User: The target is the AMP-binding protein of Streptococcus dysgalactiae.

Target sequence: MAIDVTSLYNRRRDNRWDRVSVGDFLERVTYSYPNKEAIVAYEGAYAYQDFARLTYQEAENAANQFANSLLATGLERGDRVLLYCDNSSEAMIAKLGIAKAGLVVVPVNTMVALDVTAHIIELTEPKFVLADAEHVSTISGLLNEKGIEINVVIPLVEKFQMIVKILRLF

Starting antibody Fv: VH: EVQLVQSGAEVKKPGESLKISCRGSGYTFTSFPIGWVRQMPGKGLEWMGIIIVSSSYTRYSPSFQGQVTISADKSINTAYLQWSSLKASDTAMYYCARINLARVVGLNENTYWGQGTLVTVSS VL: DIQMTQSPSSLSASVGDRVTITCRASQSILISLNWYQQKPGKTPKLLIYAASFLASGVPSRFSGSGSGTDFTLTISSLQPEDFATYYCQQRYSKFLYSFGQGTKVEIK

Predicted complex (target, then binder):
């Protein structure tokens, strides 16, 4: 499958900005300020050194790559993806990529009670869970205990680039 | 490590009841579902159903609904597959398998199977 | 329920050949597909999970691909120990994990 997410976004909007999507907004800002820093993370808020400081162009490129990887799995517009990650540059890029793919991110704070997390999963029926490596055991235990089957993709395992590569192999 | 050990081969006549077992060890038994798979002689693998051990919730494939009962005894880490009245067409190999509902992409994965229980039903 | 159709039902190939087995789902299962190998008299062995990821200890000559409805298992250079029957299984339909009919690989 060779779908480019940039072709999926509607870039023609009226001049009132009341309905600009997040992905469309990022593209417009990146066009104007490609080399300005967009994401600057403190120590512990990134897994890859390259993600400590990202320009708008770098964030745009990473988000597009992630979005293309998600669509290659067969996900369709409006499908939900649960994000079970701590805040990080990689999690921010994942959120942007999900939006650019026309998917719906369901962010869940990893400190929320597990019963609440299970309820959110049952209510939103996500197609995938994106989980930090350190939270995989916790989410896996919950899924098995509650009888919820879902693919758990580690977007931050060993580095963000590895996760994108894994998704592209689909 | 993780092992699923099934009860021994059975030779039965049509109409008899039967309960075969699958004992789990090397892990917390209530933390993973157990699934059952049938393989008739010379035929392929067929999914029969599953039990969520922690809650005793079961779900059966339509062709097995009402034909078998899946259960578990948490106190002895054992899952069961049971017939109230065997038919000759129940002659098959039966496998249990430990199911991980969290399919973790990006780590090595394996599935754990019991060794199989051969059930022969003939008059 | 989701029906899984494998093809071919059997094949014969020589050691060293590239072998391709396909599996088609009656509806999209995204990447929720496993491949198993079963040798005569043995329990099934997981080869591939999530369509394309090798299970622990599986030789790199095995690979899987596909998403949605069409999936492929490839053996890049067939070995004598690869004589077996191969099954796909979908893991998308909650608790109803149907198998394909199987593909028997015979080595000439």
């Amino acid at each position: 499958m060779a779908i480019d997410v940039t072709s999926l976004y509607n870039r023609r909007r009226d001049n009132r900005w009341d309905r600009v999507s997040v992905g469309d907004f990022l593209e417009r800002v990146t066009y104007s300020y490609p080399n300005k820093e967009a994401i600057v993370a403190y120590e512990g808020a990134y897994a890859y050194q390259d993600f400590a400081r990202l320009t708008y162009q770098e964030a745009e490129n990473a988000a597009n790559q992630f979005a293309n990887s998600l669509l290659a799995t067969g996900l369709e517009r409006g499908d939900r993806v649960l994000l079970y990650c701590d805040n990080s540059s990689e999690a921010m890029i994942a959120k942007l990529g999900i939006a650019k793919a026309g998917l719906v991110v369901v962010p869940v704070n990893t400190m929320v009670a597990l019963d609440v997390t299970a309820h959110i999963i049952e209510l939103t029926e996500p197609k995938f869970v994106l989980a930090d490596a350190e939270h995989v055991s916790t989410i896996s235990g919950l899924l098995n205990e509650k009888g919820i089957e879902i693919n758990v993709v580690i977007p931050l395992v060993e580095k963000f680039q590895m996760i994108v590569k894994i998704l592209r192999l689909f | 490590e993780v092992q699923l050990v099934q009860s021994g081969a059975e030779v039965k006549k049509p109409g008899e009841s039967l309960k075969i077992s699958c004992r789990g060890s090397g892990y917390t038994f209530t933390s993973f579902p157990i699934g059952w798979v049938r393989q008739m002689p010379g035929k392929g693998l067929e999914w029969m159903g599953i039990i969520i051990v922690s809650s005793s919730y079961t779900r059966y494939s339509p062709s097995f609904q009402g034909q078998v009962t899946i259960s578990a005894d948490k106190s002895i880490n054992t899952a069961y597959l049971q017939w109230s009245s065997l038919k000759a067409s129940d002659t098959a190999m039966y496998y249990c398998a430990r199911i991980n509902l969290a399919r973790v992409v990006g780590l090595n994965e394996n599935t754990y199977w019991g060794q199989g229980t051969l059930v022969t039903v003939s008059s | 329920d989701i029906q899984m159709t494998q093809s071919p039902s059997s094949l014969s190939a020589s050691v060293g050949d590239r072998v391709t087995i396909t599996c088609r789902a009656s509806q999209s299962i995204l990447i929720s597909l496993n491949w198993y190998q079963q040798k005569p008299g043995k329990t099934p062995k997981l080869l591939i999970y999530a369509a394309s990821f090798l299970a622990s200890g599986v030789p790199s000559r095995f690979s899987g691909s596909g998403s949605g409805t069409d999936f492929t298992l490839t053996i890049s250079s067939l070995q004598p120990e690869d004589f077996a029957t191969y099954y796909c299984q979908q893991r998308y339909s909650k608790f109803l994990y149907s198998f394909g009919q199987g593909t028997k690989v015979e080595i000439k």

All structures and binding outcomes here are computed predictions, not measurements.

Numbering sequentially along each chain, with H: for heavy, L: for light and no prefix for the target, what does H:p.Asn100Gln in CDR-H3 do?

Advisor: Predicted affinity decreases sharply. Glutamine keeps asparagine's hydrogen bond to Asn144, but elsewhere L:Leu30 loses touch with Leu75. The longer side chain may preserve that bond only by straining the fit, though the contacts hardly explain so large a drop.

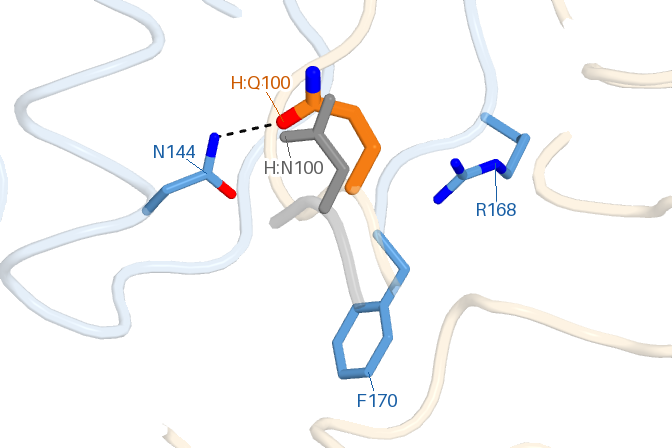
H:p.Asn100Gln near target Asn144, Arg168 and Phe170, with the old side chain gray, the new one orange and target residues blue. Here and below, any dashes link polar atoms that lie close in one sampled model; some don't hold up in repeat predictions, and the text doesn't count them.

User: What about H:p.Pro33Gly + L:p.Phe95Trp, in CDR-H1 and CDR-L3?

Advisor: This mutant ranks far lower. H:Gly33, like the proline, only grazes Asn144. L:Trp95 keeps phenylalanine's contact with Gly147 and adds hydrogen bonds there and to Glu149, which L:Lys94 also engages. However, the pose shifts and the salt bridge from L:Arg91 to Glu149 breaks. Lost proline rigidity or added bulk could be responsible; the pairing prevents telling which.

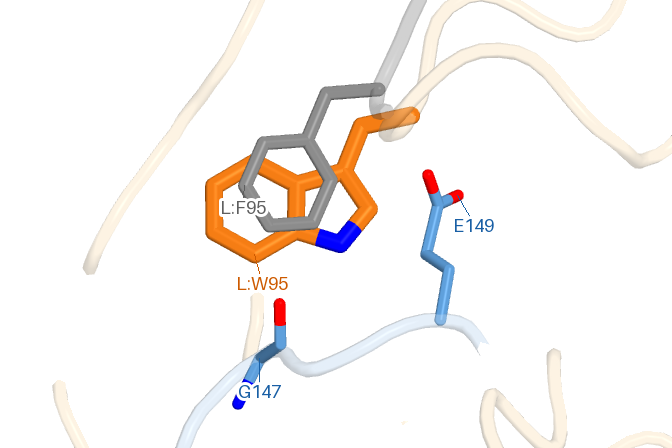
L:p.Phe95Trp with target Gly147 and Glu149.

User: And H:p.Asn100Tyr?

Advisor: It is predicted to impair binding severely. Where asparagine bonds to Asn144, tyrosine leaves the complex without a reliable placement, so its contacts cannot be read. Since glutamine also fares badly, this position probably has little room for anything longer than asparagine.

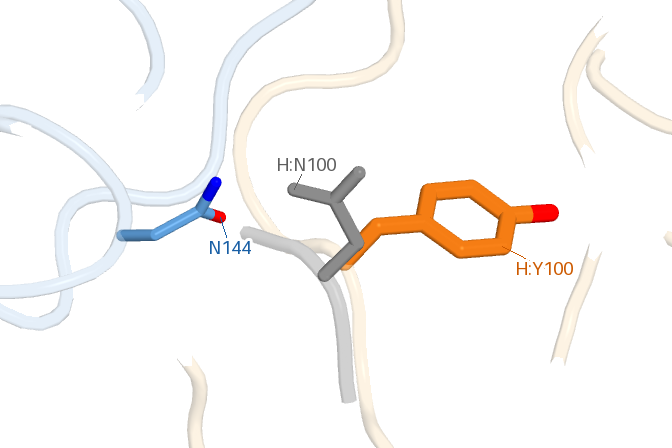
H:p.Asn100Tyr with target Asn144.

User: How does H:p.Ser31Ile + L:p.Lys94Leu compare?

Advisor: It ranks lower than the incumbent, still the starting design. In CDR-H1, H:Ser31 merely brushes Asn144, whereas the isoleucine makes a backbone hydrogen bond with Glu145. In CDR-L3, L:Lys94 skims Gly147, whereas the leucine rests against Glu149. Both swaps put hydrophobic groups near acidic residues, a plausible cost, but neither is tested alone.

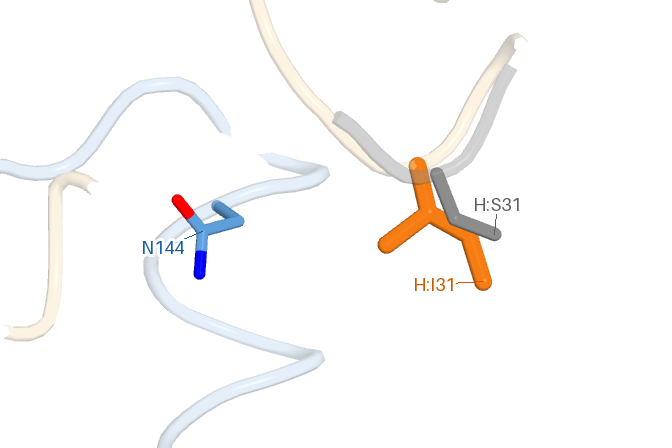
H:p.Ser31Ile with target Asn144.

User: What happens with H:p.Val104Trp in CDR-H3?

Advisor: Predicted affinity decreases. Valine sits against helical Val136. Tryptophan spreads across Ala131, Val136, Ile139, Ser140, Val153, Ile154 and Pro155, and hydrogen-bonds to Ser140. The patch is mostly hydrophobic, yet covering more of it does not help, perhaps because the large ring crowds the loop.

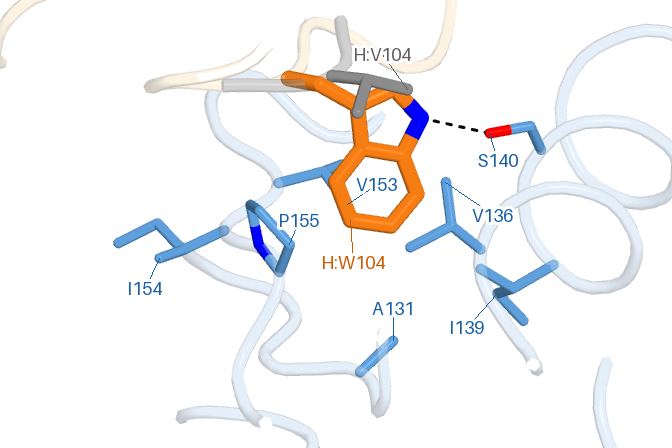
H:p.Val104Trp among target Ala131, Val136, Ile139, Ser140, Val153, Ile154 and Pro155.

User: And L:p.Ala50Tyr in CDR-L2?

Advisor: The swap is predicted to impair binding. Alanine has no consistent partner, while tyrosine reaches Asn151 and Phe170. Meanwhile, H:Arg103 loses its packing against Glu149, L:Leu30 against Lys127, and L:Ile31 against Phe128. The ring seems to gain its contacts by displacing existing ones.

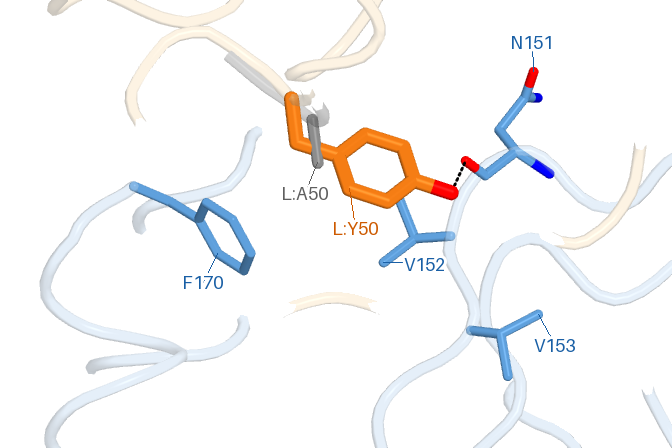
L:p.Ala50Tyr near target Asn151, Val152, Val153 and Phe170.

User: What does H:p.Ile99Ser in CDR-H3 do?

Advisor: The mutant ranks much lower. Isoleucine has only marginal contact with Asn144, yet with serine the prediction finds no dependable binding arrangement. Direct contacts do not explain this. The hydrophobic side chain may support the loop from within.

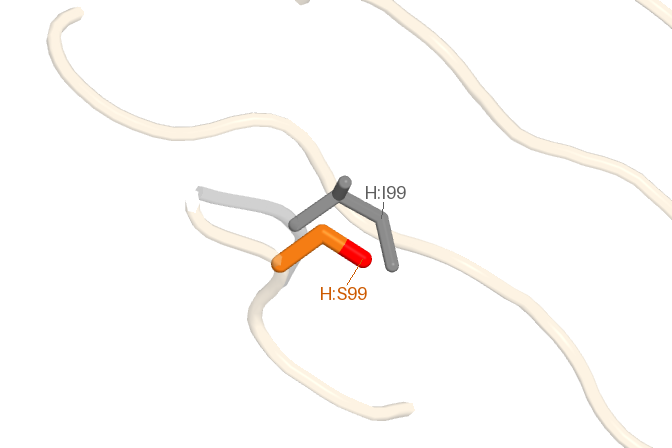
H:p.Ile99Ser, with no target residue close enough to be drawn.

User: How about L:p.Tyr92Phe in CDR-L3?

Advisor: Predicted affinity is essentially unchanged, so the incumbent stays. Removing the hydroxyl removes the hydrogen bond to Lys127, and phenylalanine finds no lasting partner. Elsewhere, L:Phe53 picks up Leu169. Either the bond is worth little or that gain offsets it.

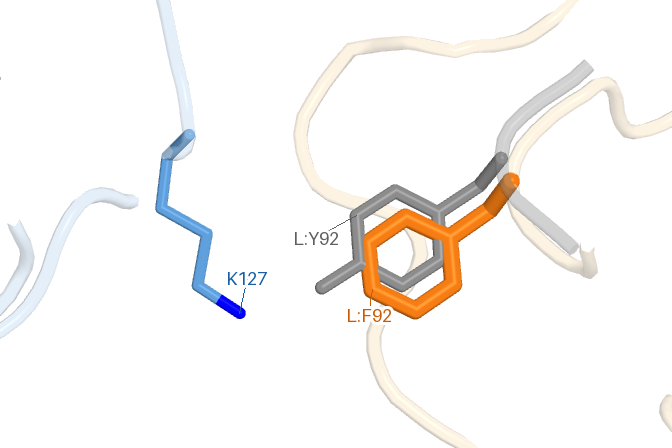
L:p.Tyr92Phe with target Lys127.

User: And L:p.Ile31Leu in CDR-L1?

Advisor: It ranks about level with the incumbent and is not kept. Isoleucine lies against Thr73 and Phe128, while leucine meets Leu169 and Phe170 instead. L:Leu30 loses Leu75 and Lys127, and L:Tyr92 loses its bond to Lys127. This looks like an even trade between neighboring hydrophobic surfaces.

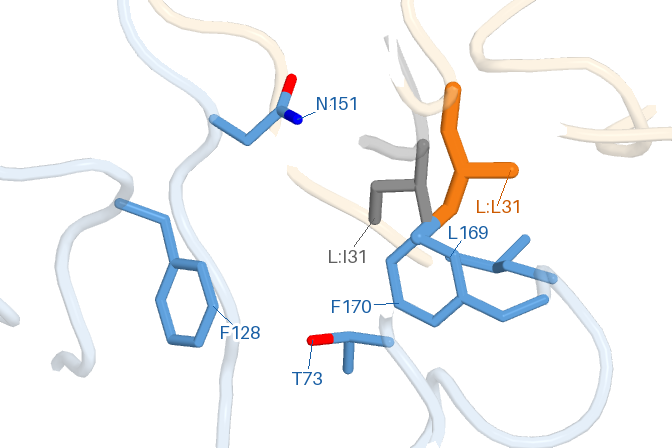
L:p.Ile31Leu near target Thr73, Phe128, Asn151, Leu169 and Phe170.

User: What about L:p.Leu30Ile, in the same loop?

Advisor: Predicted affinity increases, and this mutant becomes the incumbent. Isoleucine retains leucine's contacts with Gly74, Leu75, Lys127 and Phe128, and adds Thr73. Branching closer to the backbone probably fits this surface better, with no added bulk.

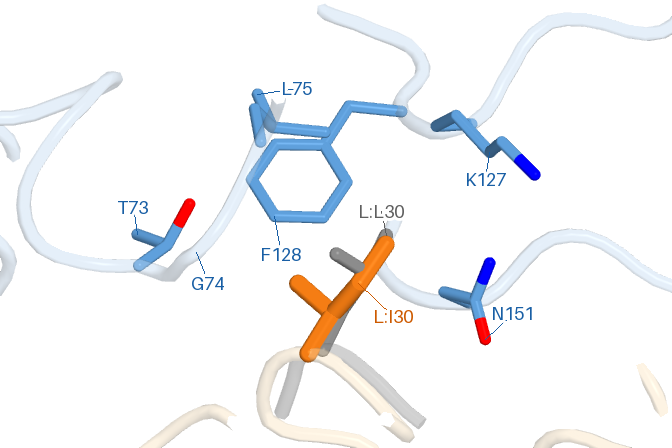
L:p.Leu30Ile near target Thr73, Gly74, Leu75, Lys127, Phe128 and Asn151.

User: How does H:p.Ile52Leu + L:p.Ser52Lys fare, in CDR-H2 and CDR-L2?

Advisor: It ranks far below the new incumbent. H:Leu52 touches Gly147 just as isoleucine does. L:Ser52 lies against Phe170, a contact the lysine gives up, although H:Val104 gains Ile154. A long, charged side chain may suit that hydrophobic edge poorly, but the heavy-chain swap could contribute too.

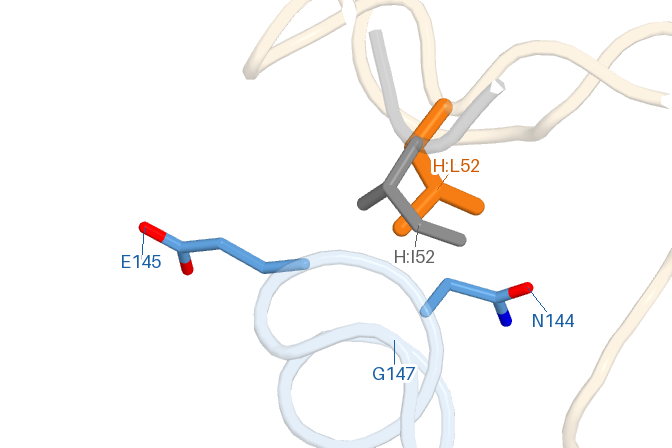
H:p.Ile52Leu near target Asn144, Glu145 and Gly147.

User: And H:p.Arg103Met + L:p.Phe95Ala, in CDR-H3 and CDR-L3?

Advisor: The pair is predicted to improve binding, and both swaps carry forward. H:Arg103 forms a salt bridge with Glu149, lies against Asn151, and hydrogen-bonds to the backbone of Ile150, Asn151 and Val153. Methionine only brushes Val152 and Val153. L:Ala95 gives up phenylalanine's contact with Gly147 and just reaches Glu149, while L:Arg91 loses its salt bridge.

These losses do not explain the gain. Less crowding, or avoiding the cost of burying a charge, might, but neither swap can be credited alone.

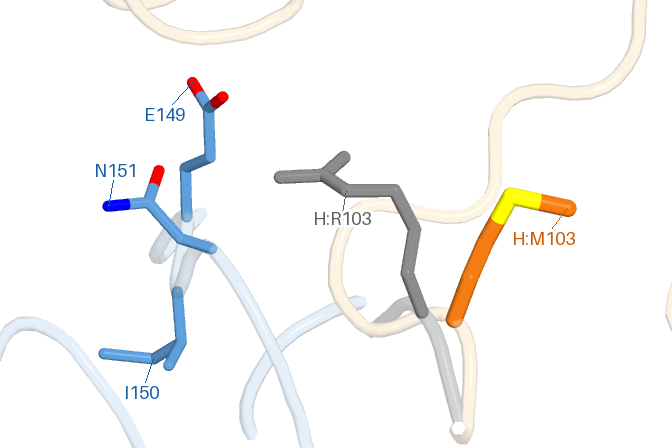
H:p.Arg103Met near target Glu149, Ile150 and Asn151.

User: What does H:p.Leu101Arg + H:p.Ala102Arg in CDR-H3 do?

Advisor: Predicted affinity decreases steeply. In the incumbent, H:Leu101 lies along Asn144, Gly147, Ile148 and Glu149, with its backbone bonded to Asn144, and H:Ala102 nestles against Ser140 and Leu143. With the arginines, no trustworthy pose emerges. Adjacent long, charged side chains probably cannot fit this snug site, though one alone might cause the drop.

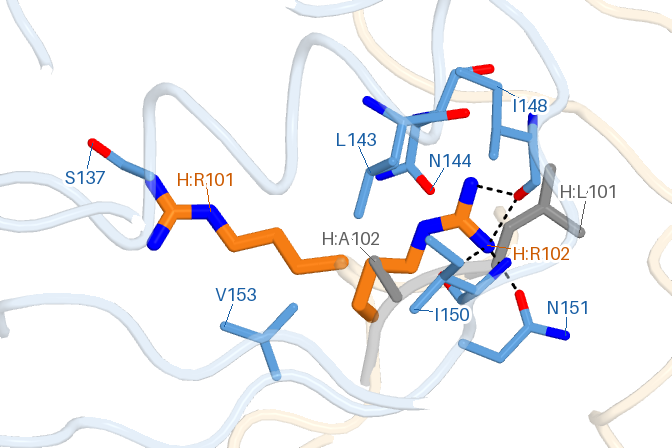
H:p.Leu101Arg + H:p.Ala102Arg near target Ser137, Leu143, Asn144, Ile148, Ile150, Asn151 and Val153.

User: How about H:p.Asn110Thr + L:p.Tyr92Asn?

Advisor: This mutant ranks higher and becomes the incumbent. In CDR-H3, neither H:Asn110 nor the threonine holds a stable target contact. L:Asn92 trades tyrosine's hydrogen bond to Lys127 for one to Asn151. Elsewhere, H:Ser31 gains a backbone bond with Glu145, and H:Leu101 loses its packing against Asn144. A short amide plausibly suits Asn151, but the threonine could also help by reshaping its loop.

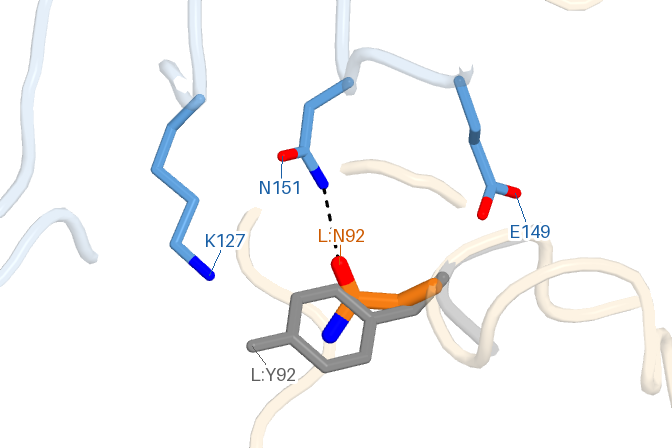
L:p.Tyr92Asn near target Lys127, Glu149 and Asn151.

User: And L:p.Arg91Thr in CDR-L3?

Advisor: Predicted affinity holds about steady, and the incumbent stays. Arginine and threonine both make only glancing contact with Glu149. With the salt bridge already gone, the positive charge appears to contribute little.

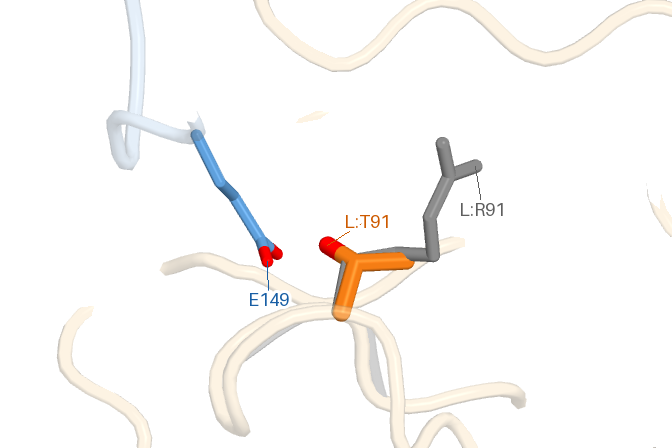
L:p.Arg91Thr with target Glu149.

User: Which design is best overall, and what does this target want?

Advisor: The best carries H:p.Arg103Met + H:p.Asn110Thr + L:p.Leu30Ile + L:p.Phe95Ala + L:p.Tyr92Asn. It ranks far higher than the start, and its predicted interface is confident.

Final sequence: VH: EVQLVQSGAEVKKPGESLKISCRGSGYTFTSFPIGWVRQMPGKGLEWMGIIIVSSSYTRYSPSFQGQVTISADKSINTAYLQWSSLKASDTAMYYCARINLAMVVGLNETTYWGQGTLVTVSS VL: DIQMTQSPSSLSASVGDRVTITCRASQSIIISLNWYQQKPGKTPKLLIYAASFLASGVPSRFSGSGSGTDFTLTISSLQPEDFATYYCQQRNSKALYSFGQGTKVEIK

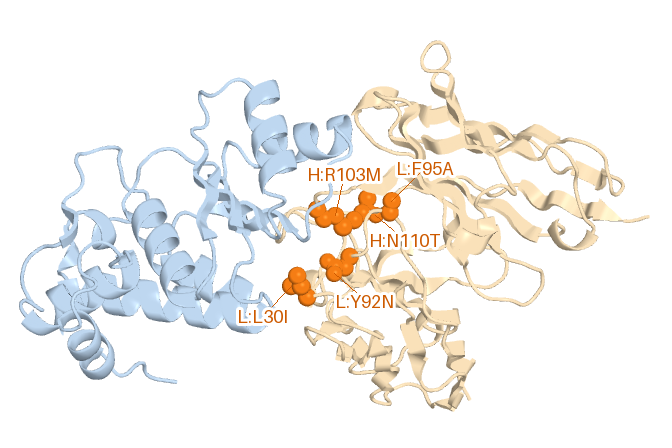
The whole final complex, with the target pale blue, the binder pale orange and side chains that differ from the start as orange spheres.

The predictions favor a CDR-H3 that pairs with the target's backbone: in the final model, H:Leu101 bonds to Ile150, and H:Met103 and H:Val105 bond to Val153. They favor a short amide at H:Asn100 for Asn144, and modest nonpolar side chains at H:Leu101, H:Ala102 and H:Val104, facing the helix and strand. H:Ile99 appears to need its hydrophobic bulk despite little target contact.

On the light chain, branched hydrophobic residues at L:Ile30 and L:Ile31 cover the Thr73 and Phe128 surface, and aromatic L:Phe53 meets Ile166, Leu169 and Phe170. Polar groups serve the polar spots: L:Ser32 and L:Asn92 bond to Asn151, L:Tyr97 bonds to Glu149, and L:Lys94 forms a salt bridge with Glu125. Salt bridges to Glu149 appear dispensable.

The predictions argue against lengthening H:Asn100, placing large rings at H:Val104 or L:Ala50, and putting arginines at both H:Leu101 and H:Ala102. Overall, they favor a close fit over bigger side chains that simply touch more of the target.